The binder covers a broad face of large ribosomal subunit protein uL13 from the DPANN group, where a hydrophobic patch between helices is bordered by loops and charged side chains. It is an 89-residue minibinder with three helices.

Target sequence: MKPEKVDLVIDAKNATLGRLASYSAKRALMGKTIAIVNCNEALVVGKPKMIINEYKETRQRGGASLHGPFFPKSPERIVKRTIRGMLSYKQARGKEAFRRIKCYNEIPDEYKDAKRLAAGKEKSGKTIKLANLSKEI

Starting binder sequence: DEELQEIINDLMFRVKFIAILFVTDFNITLEQFLEAMYGVALDQVEEDGLEDLFSEEEFEELFDGHKEELARIYNRMKELMEEEEEEDQ

In silico complex, binder last:
Amino acid sequence: MKPEKVDLVIDAKNATLGRLASYSAKRALMGKTIAIVNCNEALVVGKPKMIINEYKETRQRGGASLHGPFFPKSPERIVKRTIRGMLSYKQARGKEAFRRIKCYNEIPDEYKDAKRLAAGKEKSGKTIKLANLSKEI
Amino acid sequence: DEELQEIINDLMFRVKFIAILFVTDFNITLEQFLEAMYGVALDQVEEDGLEDLFSEEEFEELFDGHKEELARIYNRMKELMEEEEEEDQ
């Protein structure tokens, strides 16, 4: 599926999931169509070991299948799901905003020359890159 | 029915994975978190092509059965993130 023309191209590089989702959801609620690029470079807040341990414990508690069916979880789907959580699933406004957002792990050719808005701001705490988290779990 | 339960378990675990990541970076109440995770669960159903397996009422009931575990994740992650902040000081 080829990316379509959008109102904004947002760069997920060095952006924490929360900031990325809030920044994107706000613009989508205003009616903007959005491409989020470099989702593989987005950041998860928290110490990597802590996050991985909680993932493993939660999997064990839930009786998850032997095959871990969510491996590998593409970073763009993780970003999209986080944004889904930021937007109302009940109201038309939230549903339409969610449909305005498309996520990409890298930069599609169609957006290579587009101006990219940086969603990220340096975070002083511990983070792990989404691409690396996906490999570890 | 064993196949269906396995599908449900995998779907809900995917939701719980997002829940872990969500709590690390968002300052929200438990009620807001549970509402957010229901939206995530609905989106996961659509991605997996499972819309026809559940009526709206059936899915709400299924999700209600997982709210206790989601609340455990919320409280656990909040606790762990607070411990990290204290250790960094």

All structures and outcomes here are computed, not measured, and each effect comes from comparing predicted interfaces. Every round mutates the working design, meaning the best one so far. Mutated residues belong to the binder, and the partners they touch belong to the target.

## Round 1

In helix 1, Arg14 touches target Phe70, Lys16 touches Thr58, and Asp25 hydrogen-bonds to Thr16, Leu17 and Gly18. What follows from Arg14→Pro, Lys16→Tyr and Asp25→Gln?

The modelled interaction gets stronger, and this becomes the working design. Pro14 makes little contact, Tyr16 stays against Thr58, and Gln25 bonds to the backbones of Gly18 and Val45. Its longer amide may bridge these sites well, though no mutation can be credited alone.

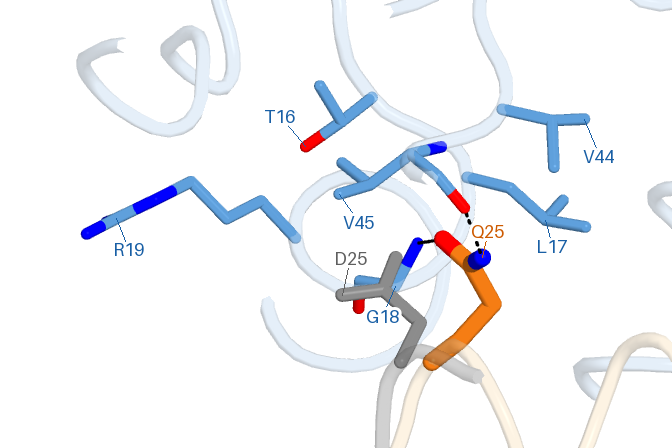
Asp25→Gln near target Thr16, Gly18 and Val45, with the old side chain gray, the new one orange and target residues blue. The close-ups each come from a single predicted structure, whose polar contacts are dashed; a bond that most other predictions lack is treated as absent in the text.

## Round 2

Ala36 rests on target Gly85, Gly39 grazes Arg84 and Tyr89, and Glu69 forms a salt bridge with Arg61. How do Ala36→Gly, Gly39→Lys and Glu69→Gln fare?

They weaken the modelled interaction greatly. Lys39 reaches Ser88 and Tyr89, but Gly36 hardly meets Gly85 and neutral Gln69 loses the bridge. Either loss could contribute.

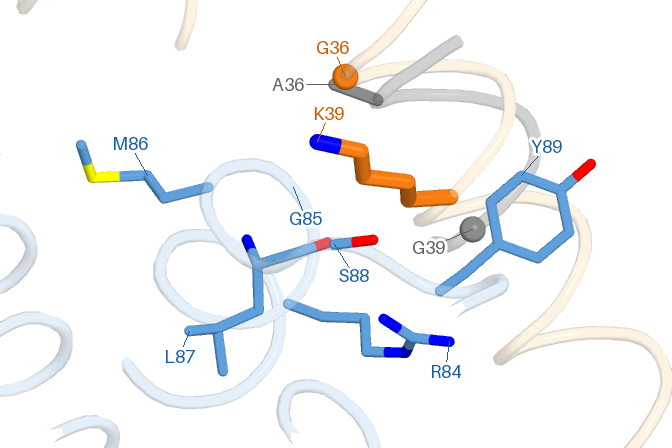
Gly39→Lys and Ala36→Gly beside target Gly85, Ser88 and Tyr89.

## Round 3

Tyr38 lies against target Tyr89, while in helix 3 Glu69 pairs with Arg61 and Met77 covers Met50 and Glu54. What do Tyr38→Phe, Glu69→Ile and Met77→Gly do?

The predicted interaction becomes much weaker. Phe38 keeps its partner, but Ile69 cannot form the salt bridge and Gly77 has no lasting contact. Glycine may also loosen the helix.

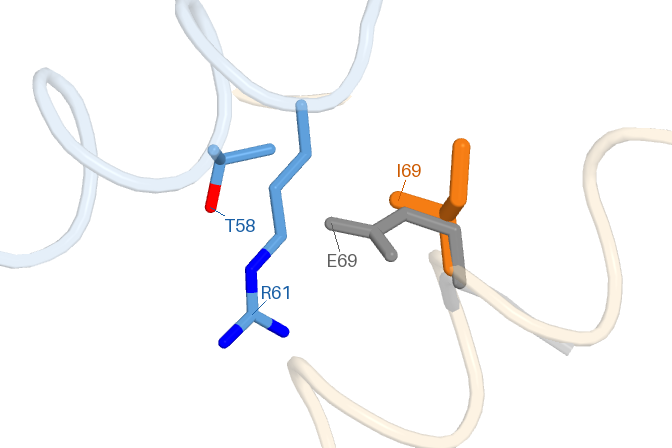
Glu69→Ile beside target Thr58 and Arg61.

## Round 4

Phe13 touches target Tyr55, Arg59 and Gly62; Ile18 touches Ile78 and Arg81; Arg72 bonds to Glu54 and Thr58 alongside Arg61. What comes of Phe13→Val, Ile18→Val and Arg72→Phe?

The modelled interaction is about the same. Val13 keeps a backbone hydrogen bond to Tyr55, Val18 still meets Arg81, and Phe72 lies along Arg61. These retained contacts may be enough.

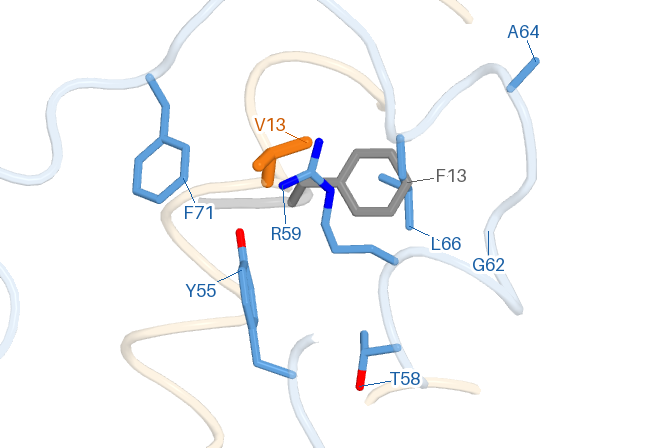
Phe13→Val among target Tyr55, Arg59 and Phe71.

## Round 5

Phe17 sits among target Tyr55, Ile78, Leu133 and Ile137; Leu21 meets Leu17 and Ile51; loop residue Phe26 covers Gly18, Thr82 and Met86. What happens with Phe17→Tyr, Leu21→Met and Phe26→Tyr?

A weaker modelled interaction results. Tyr17 hydrogen-bonds to Ser134, Met21 shifts toward Leu130 and Leu133, and Tyr26 retains only Met86. Hydroxyl groups may be costly in these largely nonpolar sites.

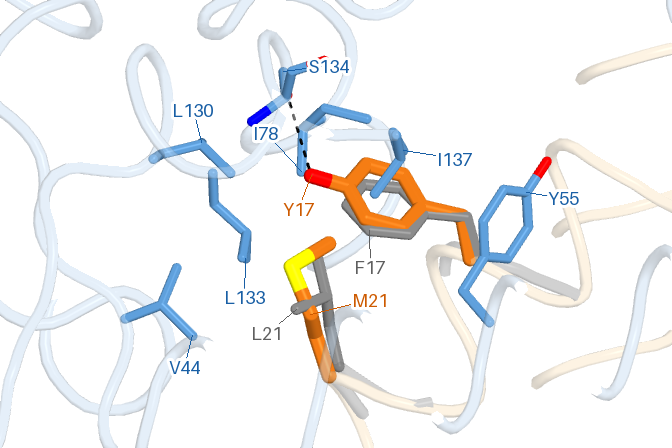
Phe17→Tyr and Leu21→Met among target Tyr55, Ile78, Leu133 and Ser134.

## Round 6

Glu69 pairs with target Arg61, Arg72 bonds to Glu54 and Thr58, and Leu80 touches Met50. Where do Glu69→Tyr, Arg72→Ile and Leu80→Glu lead?

The computed interaction weakens. Tyr69 lies against Thr58 and Arg61, Glu80 stays on Met50, and Ile72 disengages. The ring's packing apparently fails to replace the lost polar contacts.

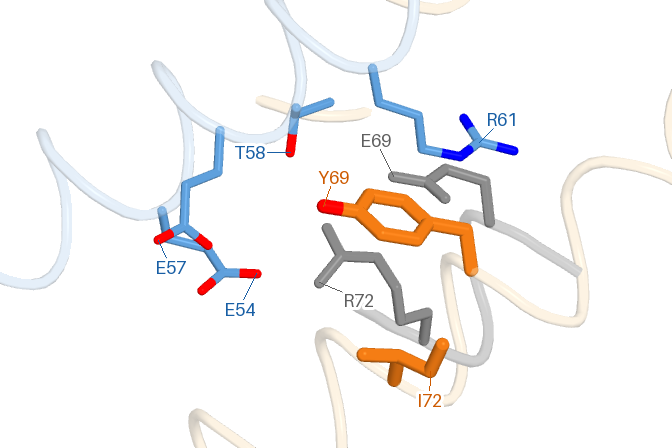
Glu69→Tyr and Arg72→Ile near target Glu54, Thr58 and Arg61.

## Round 7

Phe17 occupies the hydrophobic patch, Leu42 touches target Tyr89, and Arg72 pairs with Glu54. What is the effect of Phe17→Tyr, Leu42→Phe and Arg72→Lys?

The modelled interaction gets far weaker. Tyr17 leaves Ile78 and Ile137 for Arg59 and Phe71, while neither Phe42 nor Lys72 holds a contact. Keeping a positive charge at position 72 seems insufficient to keep its partners.

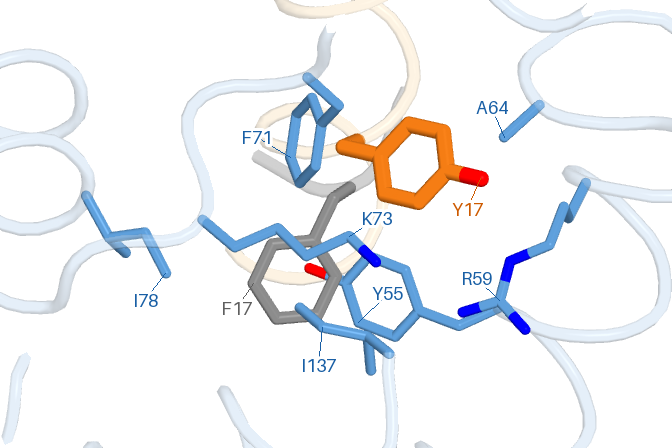
Phe17→Tyr among target Tyr55, Arg59, Phe71 and Ile78.

## Round 8

Phe17 and Ile18 share target Ile78, and Leu21 touches Leu17 and Ile51. How does the design respond to Phe17→Ser, Ile18→Tyr and Leu21→Met?

Its predicted interaction weakens sharply. Tyr18 hydrogen-bonds to Thr82 and Met21 finds further hydrophobic partners, but Ser17 keeps only Tyr55. Small, polar serine probably leaves the patch underfilled.

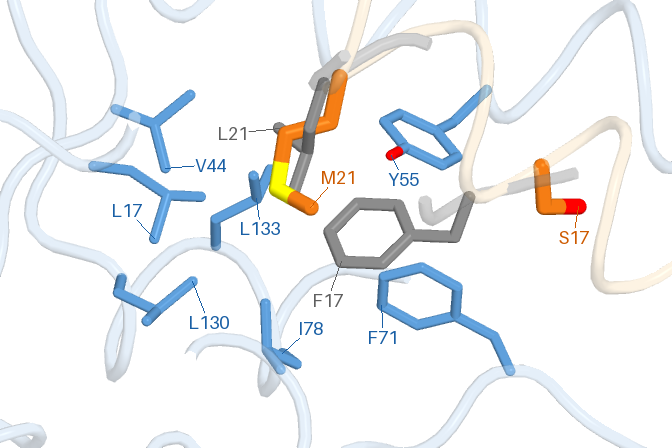
Leu21→Met and Phe17→Ser near target Tyr55, Ile78 and Leu133.

## Round 9

Phe13 lies on target Arg59 and Gly62, Tyr16 touches Thr58, and Gln25 links Gly18 and Val45. What do Phe13→Leu, Tyr16→Lys and Gln25→Asn bring?

They give a weaker modelled interaction. Leu13 loses the backbone bond to Tyr55, Lys16 still touches Thr58, and Asn25 bonds only to Val45. Asparagine may be too short to span both backbone sites.

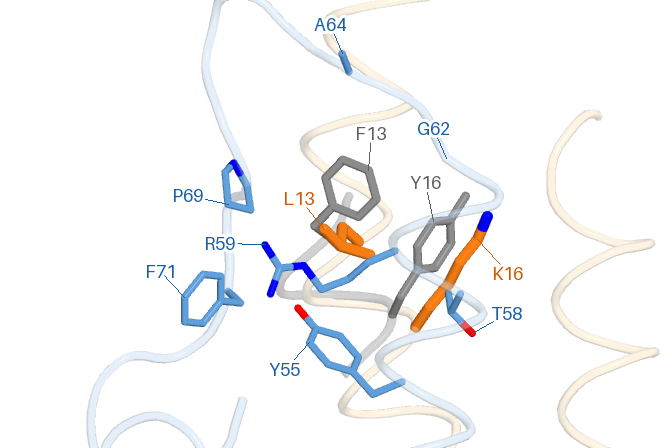
Phe13→Leu and Tyr16→Lys near target Tyr55, Thr58 and Arg59.

## Round 10

Phe22 covers target Thr82, Gly85 and Met86, Glu35 brushes Tyr89 and Lys90, and Glu69 pairs with Arg61. What results from Phe22→Gly, Glu35→Asp and Glu69→Trp?

The modelled interaction is much weaker. Gly22 loses contact, and Asp35 and Trp69 only skim the surface. Removing both the ring at position 22 and the salt bridge is the likely cost.

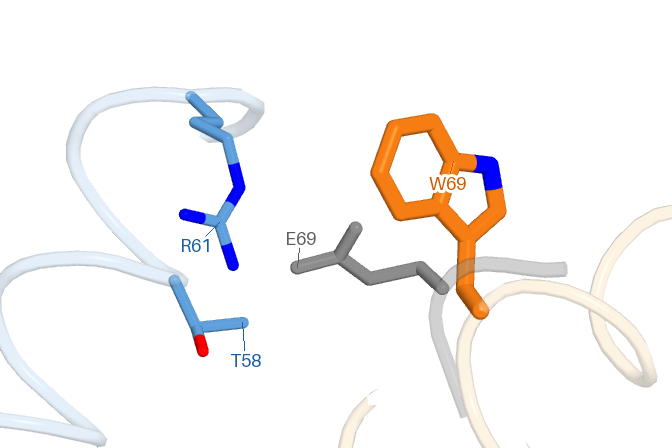
Glu69→Trp beside target Thr58 and Arg61.

## Round 11

Ile20 nestles against target Ile51, Glu54 and Tyr55, Glu35 grazes Tyr89, and Ala36 faces Gly85. How do Ile20→Ala, Glu35→Leu and Ala36→Thr turn out?

A large weakening of the computed interaction follows. Leu35 and Thr36 make much the same contacts as before, but Ala20 no longer reaches the target, suggesting that isoleucine's bulk matters.

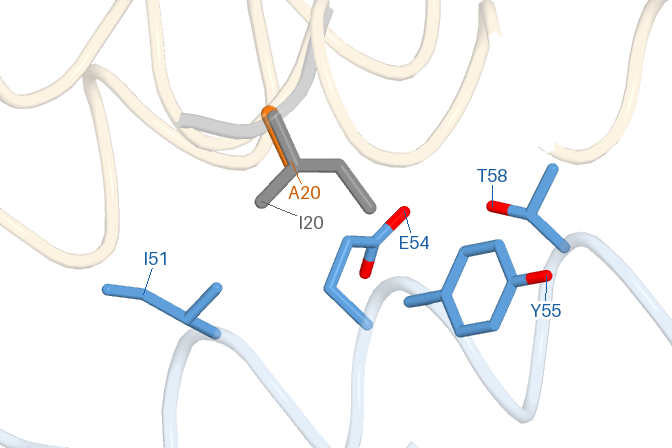
Ile20→Ala beside target Ile51, Glu54 and Tyr55.

## Round 12

Phe13 touches target Arg59 and Gly62, Gln25 links Gly18 and Val45, and Glu79 has no regular partner. What happens with Phe13→Leu, Gln25→Asn and Glu79→Lys?

The modelled interaction gets weaker. Leu13 keeps the backbone bond to Tyr55 this time, and Lys79 stays clear of the target. Asn25 again misses Gly18, adding to the suspicion that it is too short.

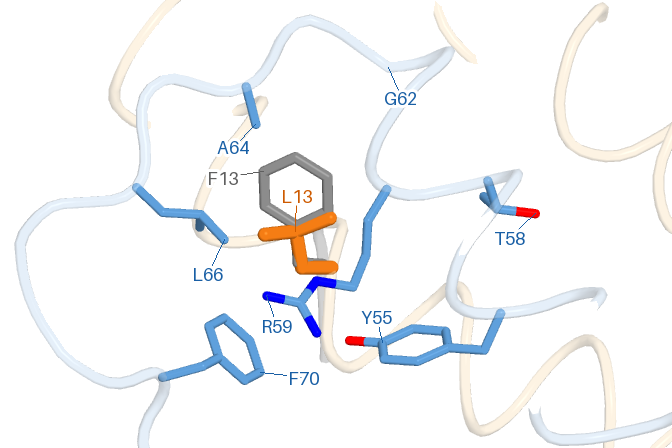
Phe13→Leu near target Tyr55, Arg59 and Ala64.

## Round 13

Phe13 rests on target Arg59, Thr24 skims Val45, Met50 and Ile51, and Glu47 pairs with Arg77 and Arg81. What follows from Phe13→Leu, Thr24→Met and Glu47→Asp?

The predicted interaction is essentially unchanged. Leu13 meets Arg59 and Ala64, Met24 settles on Gly46, Met50 and Ile51, and Asp47 keeps both bridges. Leucine thus seems tolerable, which points toward Asn25 in rounds 9 and 12, unless Met24 compensates here.

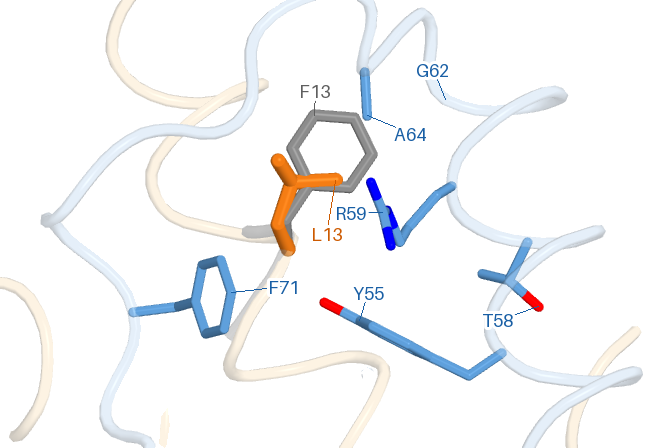
Phe13→Leu near target Arg59, Ala64 and Phe71.

## Round 14

Glu35 grazes target Tyr89, and late in helix 3 Leu80 touches Met50 and Glu84 touches Lys47. What do Glu35→Asp, Leu80→Lys and Glu84→Phe do?

The modelled interaction holds roughly level, so the working design stays. Asp35 hydrogen-bonds to Tyr89, and Phe84 spreads over Val45, Gly46, Lys47 and Lys126. Lys80 pairs with Glu54 while binder Arg72 loses that partner, a trade that may offset the gains.

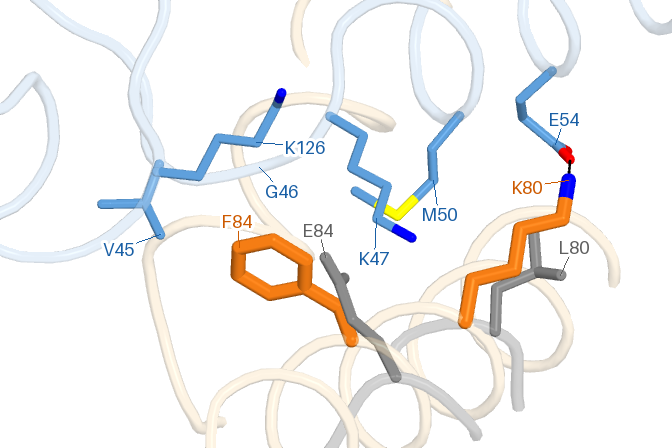
Glu84→Phe and Leu80→Lys near target Lys47, Met50, Glu54 and Lys126.

## Round 15

Phe26 covers target Gly18, Thr82 and Met86, Glu47 pairs with Arg77 and Arg81, and Arg72 with Glu54. How do Phe26→Asn, Glu47→Asp and Arg72→Asp fare?

They leave the modelled interaction weaker. Asp47 preserves its bridges, but Asn26 makes only faint contact and Asp72 none that lasts. Lost ring packing and repulsion from target Glu54 are both plausible causes.

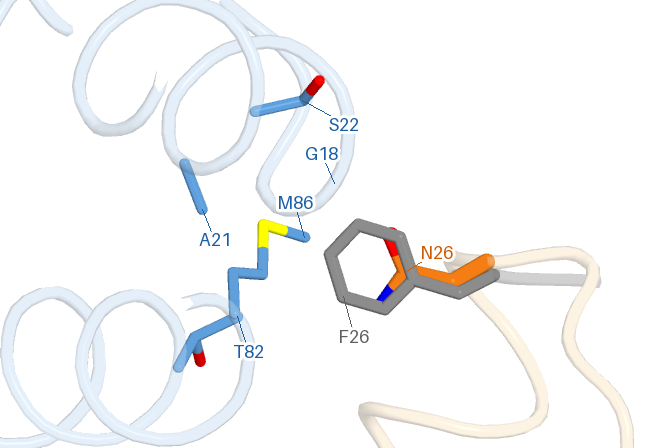
Phe26→Asn near target Gly18, Thr82 and Met86.

## Round 16

Glu35 brushes target Tyr89, Glu46 has no regular partner, and Glu84 touches Lys47. What comes of Glu35→Asp, Glu46→Lys and Glu84→Phe?

The modelled interaction strengthens, and all three enter the working design. Asp35 and Phe84 repeat their round 14 contacts, while Lys46 remains unengaged. Keeping binder Leu80 may let those gains count, although Lys46 could help in a way the contacts do not explain.

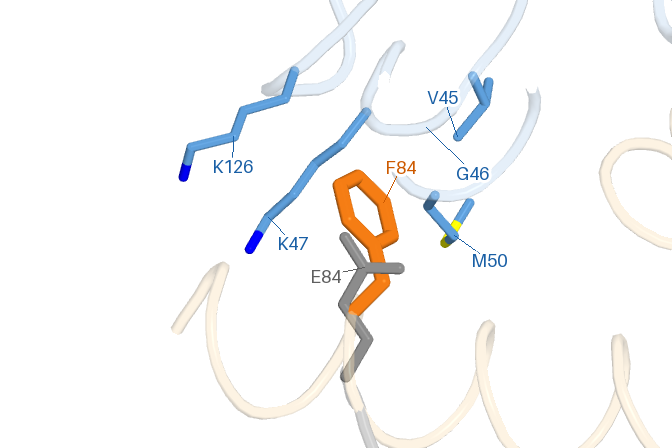
Glu84→Phe beside target Val45, Gly46, Lys47 and Lys126.

## Round 17

Phe26 covers target Gly18, Thr82 and Met86, Val40 skims Arg81, Arg84 and Gly85, and Glu47 pairs with Arg77 and Arg81. Where do Phe26→Leu, Val40→Glu and Glu47→Tyr lead?

The predicted interaction becomes far weaker. Glu40 gains salt bridges to Arg81 and Arg84, but Tyr47 gives up its position's bridges to touch Pro72, and Leu26 misses Gly18. The new charge pairs apparently cannot cover these losses.

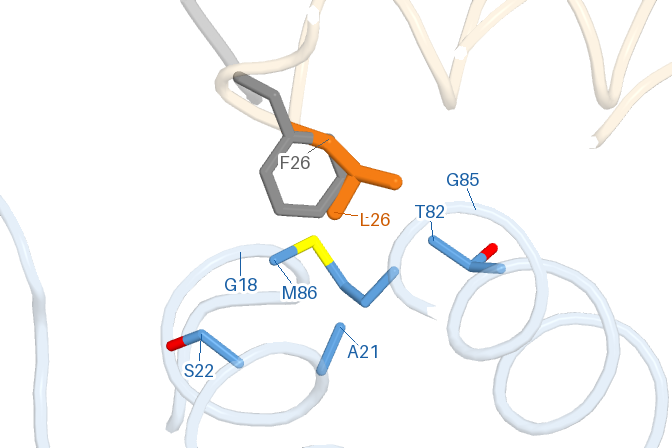
Phe26→Leu near target Gly18, Thr82, Gly85 and Met86.

## The resulting design

The best design comes from round 16 and carries Arg14→Pro, Lys16→Tyr, Asp25→Gln, Glu35→Asp, Glu46→Lys and Glu84→Phe. Its interface is predicted with confidence, and its modelled interaction is stronger than the starting binder's.

Final binder sequence: DEELQEIINDLMFPVYFIAILFVTQFNITLEQFLDAMYGVALDQVKEDGLEDLFSEEEFEELFDGHKEELARIYNRMKELMEEFEEEDQ

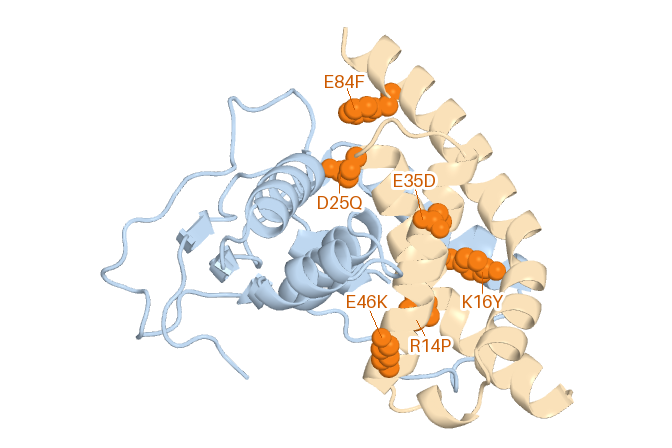
The whole final complex, with the target pale blue, the binder pale orange and side chains that differ from the start as orange spheres.

The predictions favor a hydrophobic centre built from binder Phe17, Ile20, Leu21, Phe22 and Phe26, with Gln25 reaching the target backbone at Gly18. Around it, they favor acidic binder residues at 43 and 47 facing target Arg81 and Arg77, and at 69 facing target Arg61. At the edges, they favor binder Asp35 by target Tyr89, binder Met77 and Leu80 on target Met50, and a ring at binder position 84 against the target's Val45 to Lys47 stretch. Binder positions 13 and 18 appear to accept smaller hydrophobic side chains.

Because the mutations came in groups, each preference is an inference. On that footing, the predictions argue against shrinking the central hydrophobic residues or making them polar, shortening binder Gln25, placing glycine at helical contact positions, and removing the negative charge at binder position 47 or 69.